The binder covered a stretch of β-strands, with neighbouring loops and helical residues, on a glutaredoxin-like domain (DUF836) from Corynebacterium. This surface combined acidic side chains, a small hydrophobic patch and a loop near the amino terminus.

Target sequence: MSTYPVDPAQPANHADRPVTVTLLVRSTCGSCARVREQITPLCVDLHADLDVVDVDGETSLAVEFGDRVPVVLVDDEEVACWEIDDDELVDAVTAARAR

Starting antibody Fv: VH: QVQLVQSGAEVKKPGSSVKVSCKASGGTFTSYTIHWVRQAPGQGLEWIGRIRPRFGSTNYNQKFKGRATITADKSTSTAYMELSSLRSEDTAVYYCARSEKTSGGYLDYWGQGTLVTVSS VL: QIQLTQSPSSLSASVGDRVTITCSASSSIKYLYWYQQKPGKAPKAWIYYANNLQSGVPSRFSGSGSGTDYTLTISSLQPEDFATYYCQQYHNKLWTFGGGTKVEIK

Folding the sequences together gives this model.
């Protein structure tokens, strides 16, 4: 059974594919500023776009994420909350590119 | 099948505002990025801005910041673009288009376009 | 903000001709795409990641380039290829289009 969708028009190496890292925050969250400072230069080095979103801009976000900020998502999949290791972010971005 | 269906043509006076809608079907609206792109008669494509409906986050071409407002209603799978303080040079076809998170900024599905005519 | 310059702005060619369109970026970019647009129609996604053909695009089309200089080539122009072609880049949450290249019947 084949487990490999082969797309000859797409390169085997996905290192150049853009990946979005979303950081969900609150203005009242001190650790959110720390995580933002930590991951900003890492996203630059990884060539990933960092989108910082205040959960209080939308009620559904505040309900789902507000008690767990900061939350880190890679291409809309949650990777970590409260803190993240640099290696966890690198691995998540690398895995997203392979997809 | 993903489809983007836009509201009908509009004729506006200078100084007024226009709000164009873009209804998405055939996919998961909250996983898209919805873009607005315009094309003046005989001219090229000009990116206005985008919204991520899941988060309500937006980015704008600096040229339109302060005049363009992009919104989305998750309950109706509809994005909107409002352009204020209209001038004759805003006469154009306005397109919505989507990109997927894994497509890297590539606009793979486009609406049919909405002609906005600004005339005195 | 990155600017894209397409050359030529228009060209006239005959069926069977080899056509090359260029797109030059004001600084190095990683994400370059091409769109085909026929009059009165929305653009269609055509080439992604500089050199990958969208599904349904004929194999006579090819894309190449990296950094600042990119090309779209049609190896043997067909009647249905007469259209305007746009390049587009994505960088740091900004999308930019080139000015377009109109391919016309000679």
């Amino acid at each position: 059974m084949s487990t490999y969708p082969v797309d000859p028009a797409q390169p085997a190496n996905h290192a150049d594919r853009p990946v979005t890292v979303t950081l969900l925050v609150r203005s009242t969250c001190g650790s959110c500023a720390r995580v933002r400072e930590q991951i900003t230069p890492l996203c630059v080095d990884l060539h990933a776009d960092l989108d910082v979103v205040d959960v209080d801009g939308e009620t559904s976000l505040a309900v789902e994420f507000g008690d767990r900020v900061p939350v880190v998502l890679v291409d809309d999949e949650e990777v970590a909350c409260w803190e993240i290791d640099d290696d966890e972010l690198v691995d998540a971005v690398t895995a997203a590119r392979a997809r | 099948q993903v489809q983007l269906v836009q509201s009908g043509a509009e004729v506006k006076k200078p100084g007024s505002s226009v709000k164009v809608s873009c209804k998405a079907s055939g996919g998961t609206f909250t996983s898209y990025t919805i873009h607005w792109v315009r094309q003046a008669p005989g001219q090229g494509l000009e990116w206005i801005g985008r919204i991520r409906p899941r988060f309500g986050s937006t980015n704008y071409n600096q040229k339109f910041k302060g005049r363009a407002t992009i919104t989305a209603d998750k309950s109706t799978s509809t994005a909107y673009m409002e352009l204020s303080s209209l001038r004759s040079e805003d006469t154009a076809v306005y397109y919505c288009a989507r990109s997927e998170k894994t497509s890297g900024g590539y606009l793979d599905y486009w609406g049919q376009g909405t002609l906005v005519t600004v005339s005195s | 903000q990155i600017q894209l310059t397409q050359s030529p702005s228009s060209l006239s060619a005959s069926v069977g001709d080899r056509v090359t369109i260029t797109c030059s970026a004001s600084s190095s970019i990683k994400y370059l795409y091409w769109y085909q647009q026929k009059p009165g129609k929305a653009p269609k996604a055509w080439i992604y990641y500089a050199n990958n053909l969208q599904s349904g695009v004929p194999s006579r089309f090819s894309g190449s380039g990296s950094g600042t200089d990119y090309t779209l080539t049609i190896s043997s122009l067909q009647p249905e290829d007469f259209a305007t072609y746009y390049c587009q880049q994505y960088h740091n949450k900004l999308w930019t289009f080139g000015g377009g290249t109109k391919v016309e019947i000679k």

All structures and outcomes described here were computed, and none was measured experimentally. Numbering is sequential along each chain. Binder residues are marked heavy or light, and all others belong to the target.

Initially, heavy Phe55 in CDR-H2 rested against Thr22, Leu24, Val53 and Leu61, while heavy Lys74 in the framework paired with Glu58. The light chain faced the Asp16–Pro18 loop and Asp49.

Round 1 combined heavy p.Arg52Tyr, heavy p.Pro53Gly and light p.Tyr90Lys. The arginine had formed salt bridges with Asp51 and Asp76 and a hydrogen bond with Thr22. The proline had no stable contact, and the tyrosine had packed against and hydrogen-bonded to Asp49. The variant was predicted to attach far less firmly than the starting design. No reliable binding geometry emerged, but lost charge pairing or a looser loop could have contributed.

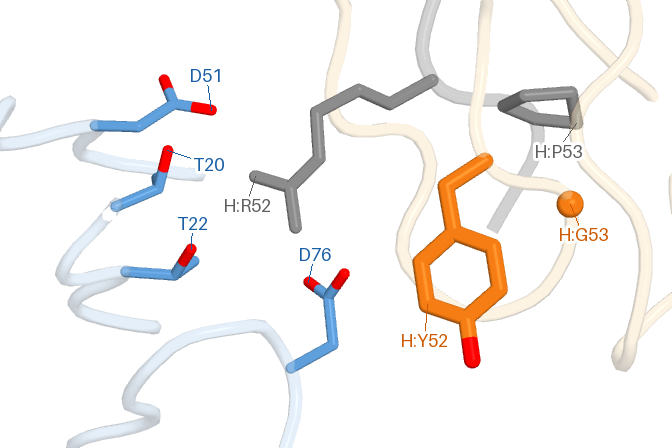
Heavy p.Arg52Tyr and p.Pro53Gly are shown near Thr22, Asp51 and Asp76, with old side chains gray, new ones orange and target residues blue. Throughout, dashed lines are the polar contacts of just the one model drawn; the text follows the consensus of the predictions, so the two can differ.

Round 2 introduced heavy p.Arg52Gln at the same salt-bridging position, with heavy p.Ser57Gly and light p.Tyr49Gly. The serine had hydrogen-bonded to Asp51, and the tyrosine had grazed Arg17 and Pro18. This binder was modelled to stick far worse than the starting design and could not be placed reliably. Glutamine can donate hydrogen bonds, but probably could not replace a positive charge between two carboxylates.

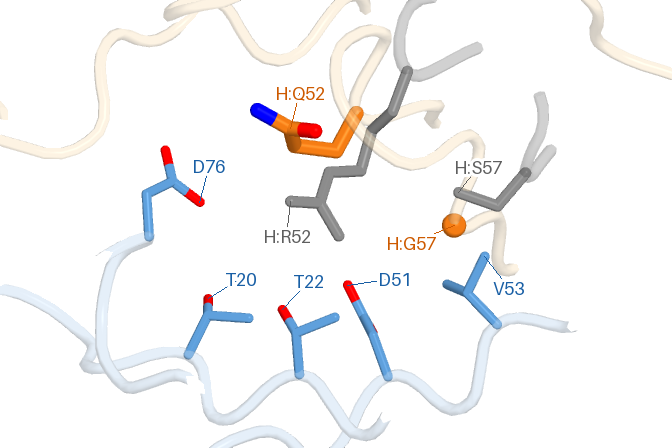
Heavy p.Arg52Gln and p.Ser57Gly are shown near Asp51, Val53 and Asp76.

Round 3 changed both partners of Asp51 through heavy p.Arg52His and heavy p.Ser57Arg. Against the starting design, the variant lost heavily on predicted affinity. Its placement was uncertain, but histidine is shorter and mostly neutral, and a nearby arginine apparently did not compensate.

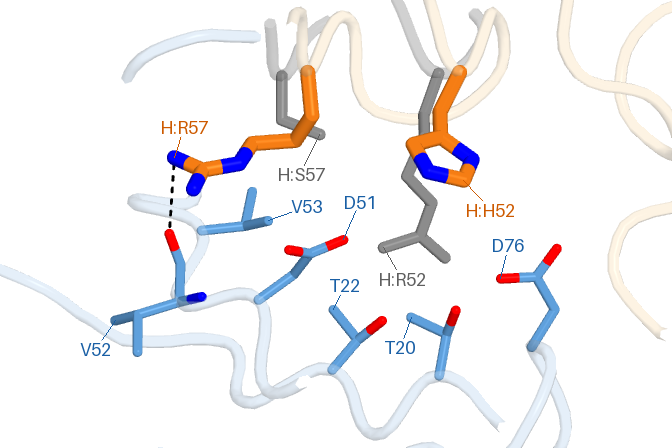
Heavy p.Arg52His and p.Ser57Arg are shown near Thr22, Asp51 and Asp76.

Round 4 paired heavy p.Lys101Ser with light p.Asn92Asp. The lysine had lain against Asp75 and hydrogen-bonded to its backbone, while the asparagine had brushed Asp49. The predictions suggested better binding, and both mutations were carried forward. The serine hydrogen-bonded to Asp76, whereas the aspartate sat near the like-charged Asp49. The small hydroxyl side chain may have outweighed that repulsion, although neither mutation was isolated.

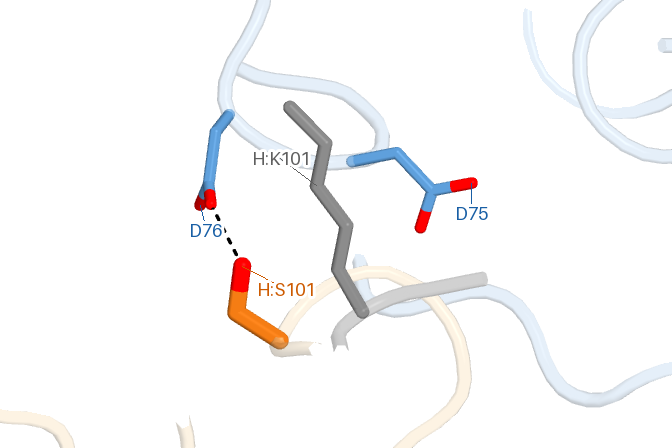
Heavy p.Lys101Ser is shown near Asp75 and Asp76.

Round 5 made heavy p.Ser103Met and light p.Tyr31Lys. The serine had skimmed Pro18, and the tyrosine had covered Asp16, Arg17 and Pro18, hydrogen-bonding to that loop's backbone. The pair greatly hindered predicted binding relative to the best design so far, leaving no dependable pose. Exchanging a broad ring for a positive charge near Arg17 was one plausible cause.

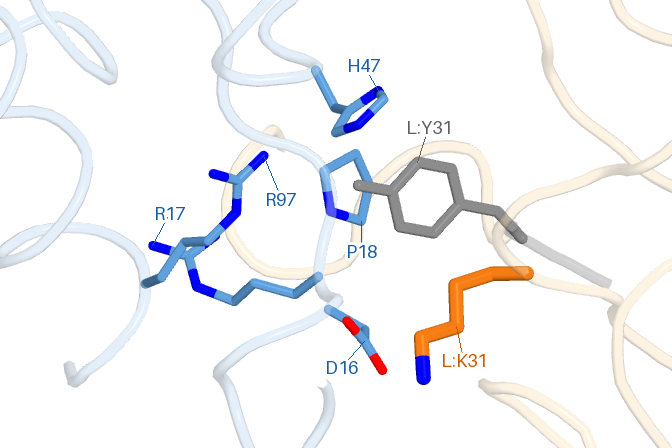
Light p.Tyr31Lys is overlaid on the earlier pose near Asp16, Arg17 and Pro18.

Round 6 brought heavy p.Arg54Lys, p.Ser57Lys and p.Thr102Arg. The old residues had, respectively, hydrogen-bonded to the Asp76 backbone, hydrogen-bonded to Asp51 and leaned on Asp75. Computed binding appeared diminished. In a shifted pose, heavy Lys54 kept the backbone bond, and heavy Lys57 and heavy Arg50 formed salt bridges with Asp51. Heavy Arg102, however, approached Arg17 and Arg99, where repulsion may have outweighed those gains.

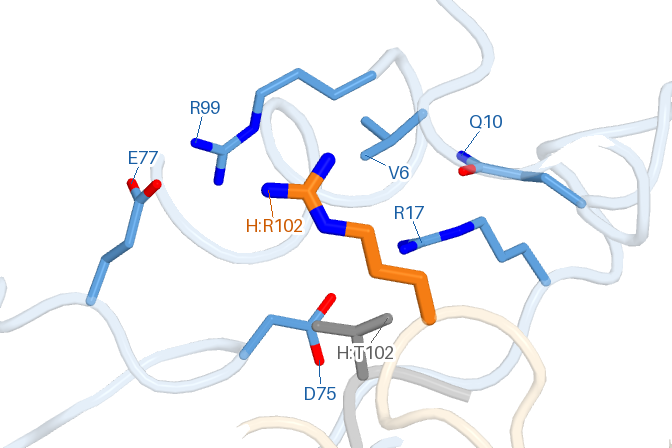
Heavy p.Thr102Arg is shown near Arg17, Asp75 and Arg99.

Round 7 combined heavy p.Arg52Ser, p.Thr102Ile and p.Ser103Thr, replacing the bridge to Asp51 and Asp76, a contact with Asp75 and a faint touch on Pro18. The binder was expected to attach far less firmly, and its orientation was unresolved. A short, neutral serine probably could not span the two aspartates.

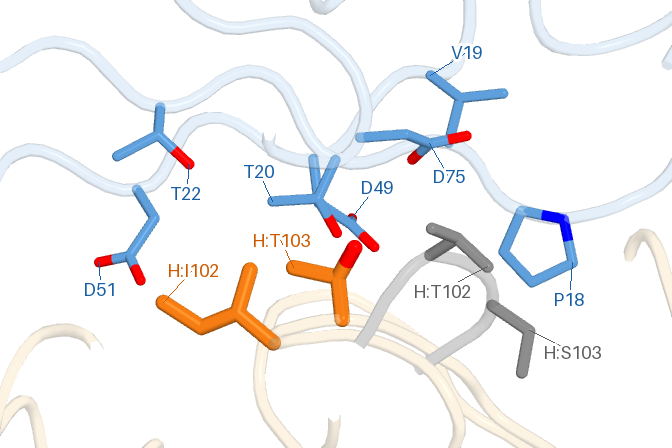
Heavy p.Thr102Ile and p.Ser103Thr are overlaid on the earlier pose near Pro18, Thr20 and Asp75.

Round 8 introduced light p.Tyr90Ala and p.Asp92Pro. The tyrosine had packed against Pro18 and Asp49 and hydrogen-bonded to the latter, which the aspartate also approached. The variant was predicted to stick worse than the best design so far. Neither replacement held a contact, suggesting that relief of repulsion and new heavy-chain contacts did not repay the loss of the ring.

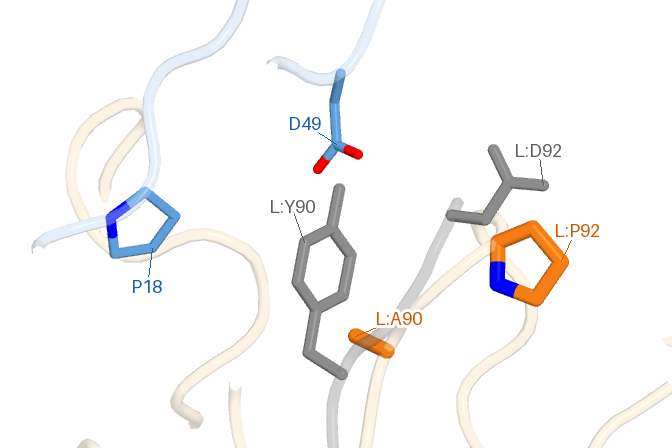
Light p.Tyr90Ala and p.Asp92Pro are shown near Pro18 and Asp49.

Round 9 made heavy p.Arg52Leu, p.Ser103Thr and p.Gly105Tyr. The arginine had bridged Asp51 and Asp76, the serine had grazed Pro18, and the glycine had no lasting contact. The variant lost by a wide margin on computed affinity, with no trustworthy pose. Hydrophobic leucine would offer the two carboxylates neither charge nor hydrogen bonds.

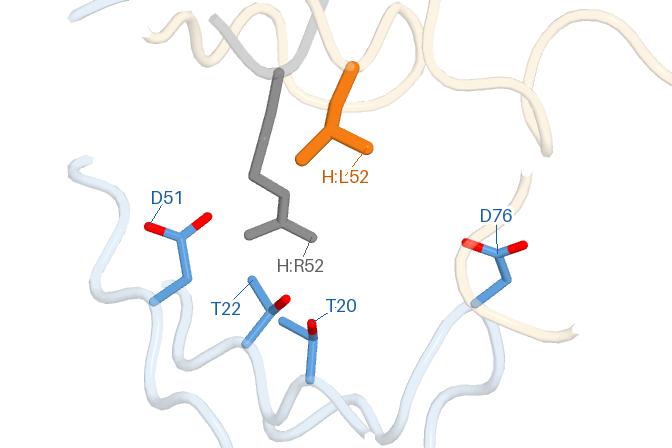
Heavy p.Arg52Leu is shown near Thr22, Asp51 and Asp76.

Round 10 joined heavy p.Ile34Asp and p.Tyr106Ala with light p.Tyr49Ile. Only light Tyr49 had made sustained contact, against Arg17 and Pro18. As modelled, this binder plausibly bound better, and all three mutations were retained. Light Ile49 packed against Asp16 and Arg17, while both heavy positions remained unengaged. The branched side chain may have fitted the loop better, though indirect heavy-chain effects remained possible.

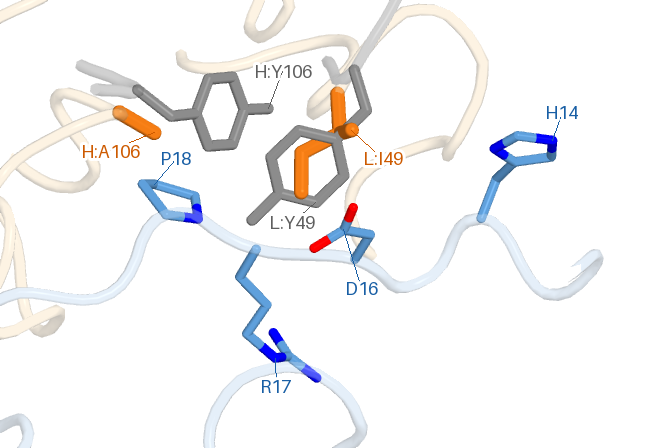
Light p.Tyr49Ile and heavy p.Tyr106Ala are shown with Asp16, Arg17 and Pro18.

Round 11 paired heavy p.Ser103Asn with light p.Tyr33Thr. The serine by then lay against Pro18 and hydrogen-bonded to its backbone, while the tyrosine only brushed that proline. Together the mutations hindered predicted binding. Both contacts disappeared, perhaps because asparagine could not reproduce the close hydroxyl geometry and threonine lacked reach.

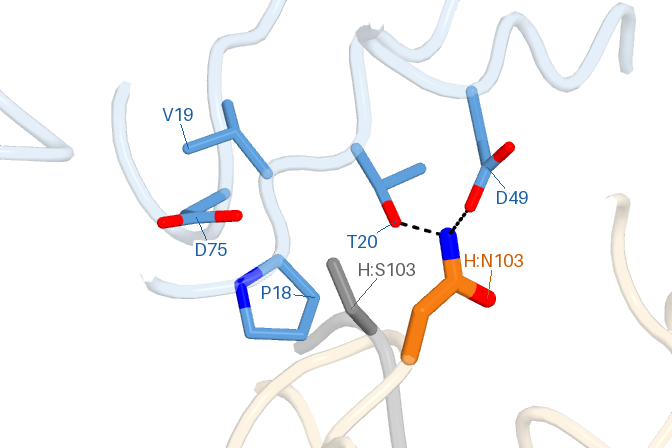
Heavy p.Ser103Asn is shown near Pro18, Val19 and Thr20.

Round 12 made two reversions, light p.Ile49Tyr and p.Asp92Asn. The isoleucine had rested on Asp16 and Arg17, and the aspartate had neighboured Asp49. Modelled binding appeared diminished. The tyrosine returned to Arg17 and Pro18, and the asparagine scarcely met Asp49. A decline despite removal of a like-charge pair suggested that isoleucine suited the loop, without proving it.

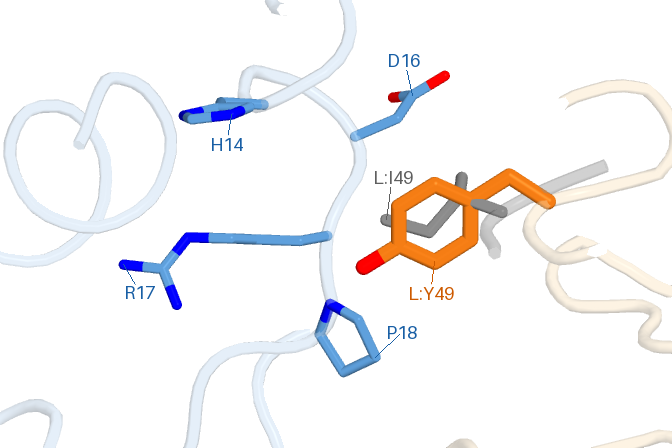
Light p.Ile49Tyr is shown near Asp16, Arg17 and Pro18.

Round 13 introduced light p.Ile29Tyr, p.Lys30Ser and p.Trp95Leu. The lysine had come to lie near the positively charged Arg97, and the other two lacked stable contacts. The binder was predicted to attach more firmly and became the best design so far. Light Tyr29 packed against and hydrogen-bonded to His47, and light Lys93 regained packing against Asp49. The serine and leucine stayed unengaged. Added aromatic contact and reduced repulsion could both have helped.

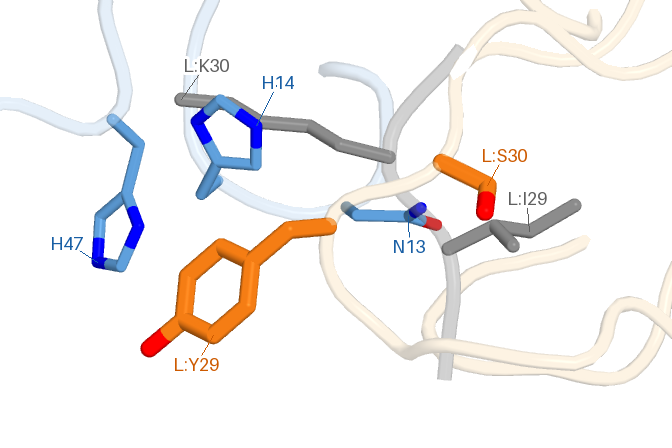
Light p.Ile29Tyr and p.Lys30Ser are shown near Asn13, His14 and His47, with the old binder overlaid on the new pose.

Round 14 combined light p.Ser28Asp and p.Tyr33Leu. The serine had no regular partner, and the tyrosine had grazed Pro18. In the predictions, this variant plausibly bound worse. Neither new residue engaged the target, and the pose moved, adding a backbone hydrogen bond between heavy Thr102 and Arg17 but breaking that between light Tyr29 and His47. Together with round 11, this suggested that light Tyr33 helped position its neighbours.

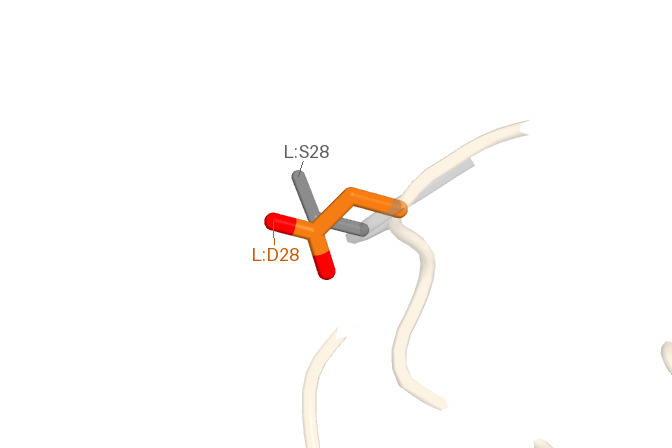
Light p.Ser28Asp is shown with the old binder overlaid on the new pose and no target residue close enough to draw.

Round 15 made light p.Tyr29Ile and p.Lys93Gly. The tyrosine had held His47, while the lysine had lain along Asp49 and hydrogen-bonded to the Leu50 backbone. The pair hindered computed binding. The isoleucine lost contact, and the glycine made a backbone hydrogen bond with Asp49. The binder also shifted, gaining polar contacts with Asp51 and Arg97 but losing others with Asp76 and Ser60. The two larger side chains had probably helped seat the light chain.

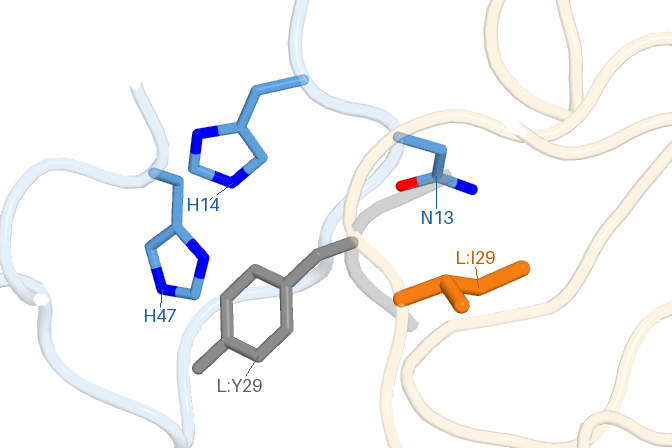
Light p.Tyr29Ile is shown near Asn13, His14 and His47.

Round 16 brought heavy p.Gly104Asp with light p.Ser27His and p.Ser28Glu. The glycine had skimmed Arg17 and Pro18, and neither serine had a steady partner. Predicted binding appeared essentially unaffected, and the mutations were not kept. Heavy Asp104 packed against Pro18 and hydrogen-bonded to Thr20, possibly offsetting the loss of the bond from light Tyr29 to His47.

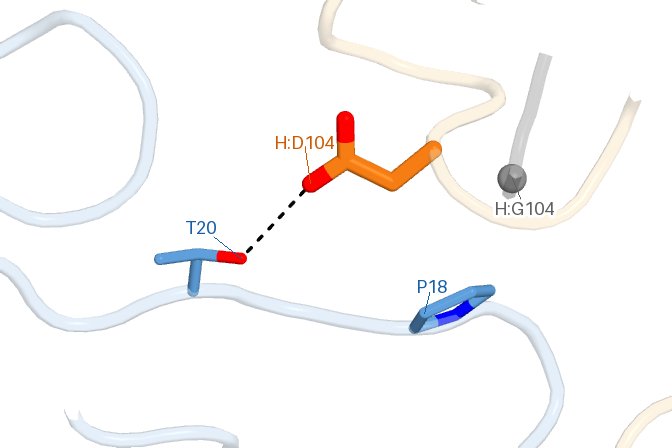
Heavy p.Gly104Asp is shown near Pro18 and Thr20, with the old binder overlaid on the new pose.

Round 17 introduced light p.Tyr29Gln, p.Tyr31Phe and p.Tyr90Arg. These tyrosines had combined packing with hydrogen bonds to His47, the Arg17 backbone and Asp49, respectively. Against the best design so far, the variant lost heavily on predicted affinity. In an altered pose, the glutamine lost contact, the phenylalanine still covered Arg17 and Pro18, and the arginine paired with Asp49. Heavy-chain contacts with Leu73 and Ser60 also disappeared. A new salt bridge apparently could not replace what the tyrosines had jointly supplied.

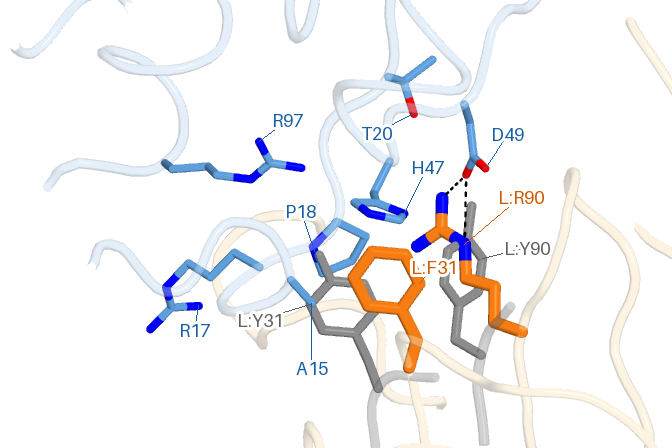
Light p.Tyr31Phe and p.Tyr90Arg are shown near Arg17, Pro18 and Asp49.

Round 18 combined heavy p.Gly104Asp and p.Gly105Leu with light p.Asp92Asn. Both glycines had brushed Pro18, the first also Arg17, and the aspartate had sat near Asp49. The set was computed to be roughly binding-neutral and was not retained. Heavy Leu105 packed against Pro18, the other replacements made only glancing contacts, and light Tyr29 lost its hydrogen bond to His47. Gains and losses may have cancelled.

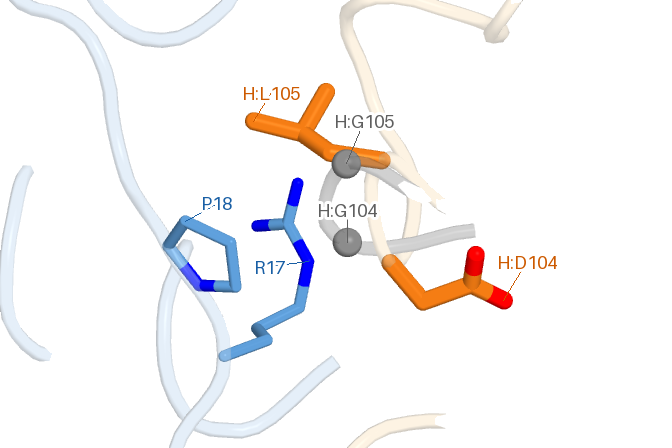
Heavy p.Gly104Asp and p.Gly105Leu are shown near Arg17 and Pro18.

The best design overall came from round 13, with a confidently modelled interface and far better predicted binding than the start. It carried heavy p.Ile34Asp, p.Lys101Ser and p.Tyr106Ala, and light p.Ile29Tyr, p.Lys30Ser, p.Tyr49Ile, p.Asn92Asp and p.Trp95Leu.

Final sequence: VH: QVQLVQSGAEVKKPGSSVKVSCKASGGTFTSYTDHWVRQAPGQGLEWIGRIRPRFGSTNYNQKFKGRATITADKSTSTAYMELSSLRSEDTAVYYCARSESTSGGALDYWGQGTLVTVSS VL: QIQLTQSPSSLSASVGDRVTITCSASSSYSYLYWYQQKPGKAPKAWIYIANNLQSGVPSRFSGSGSGTDYTLTISSLQPEDFATYYCQQYHDKLLTFGGGTKVEIK

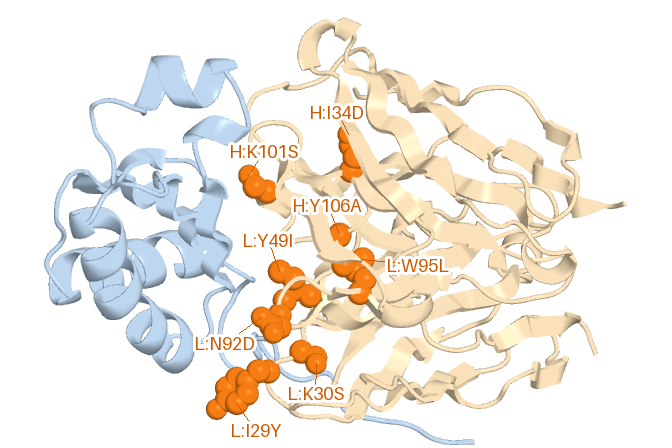
The final complex is shown with the target pale blue, the binder pale orange and side chains differing from the start as orange spheres.

On the heavy chain, the predictions favored a long, positive arginine at position 52, between Asp51 and Asp76. Every variant replacing it fared far worse, although each carried other mutations. Heavy Phe55 covered the hydrophobic patch but was never varied. Small polar residues were favored at heavy 57, 101 and 103, with heavy Ser101 ultimately making a backbone hydrogen bond with Arg17.

On the light chain, the predictions favored tyrosines at 29, 31 and 90, offering rings and hydrogen bonds to His47, the Arg17–Pro18 loop and Asp49. Branched light Ile49, aromatic light Tyr33 and long light Lys93 accompanied them. Because mutations came in groups, these preferences remained inferences. The predictions argued against stripping away those side chains, placing positive charges near Arg17, Arg97 or Arg99, or expecting a new salt bridge to repay lost contacts elsewhere.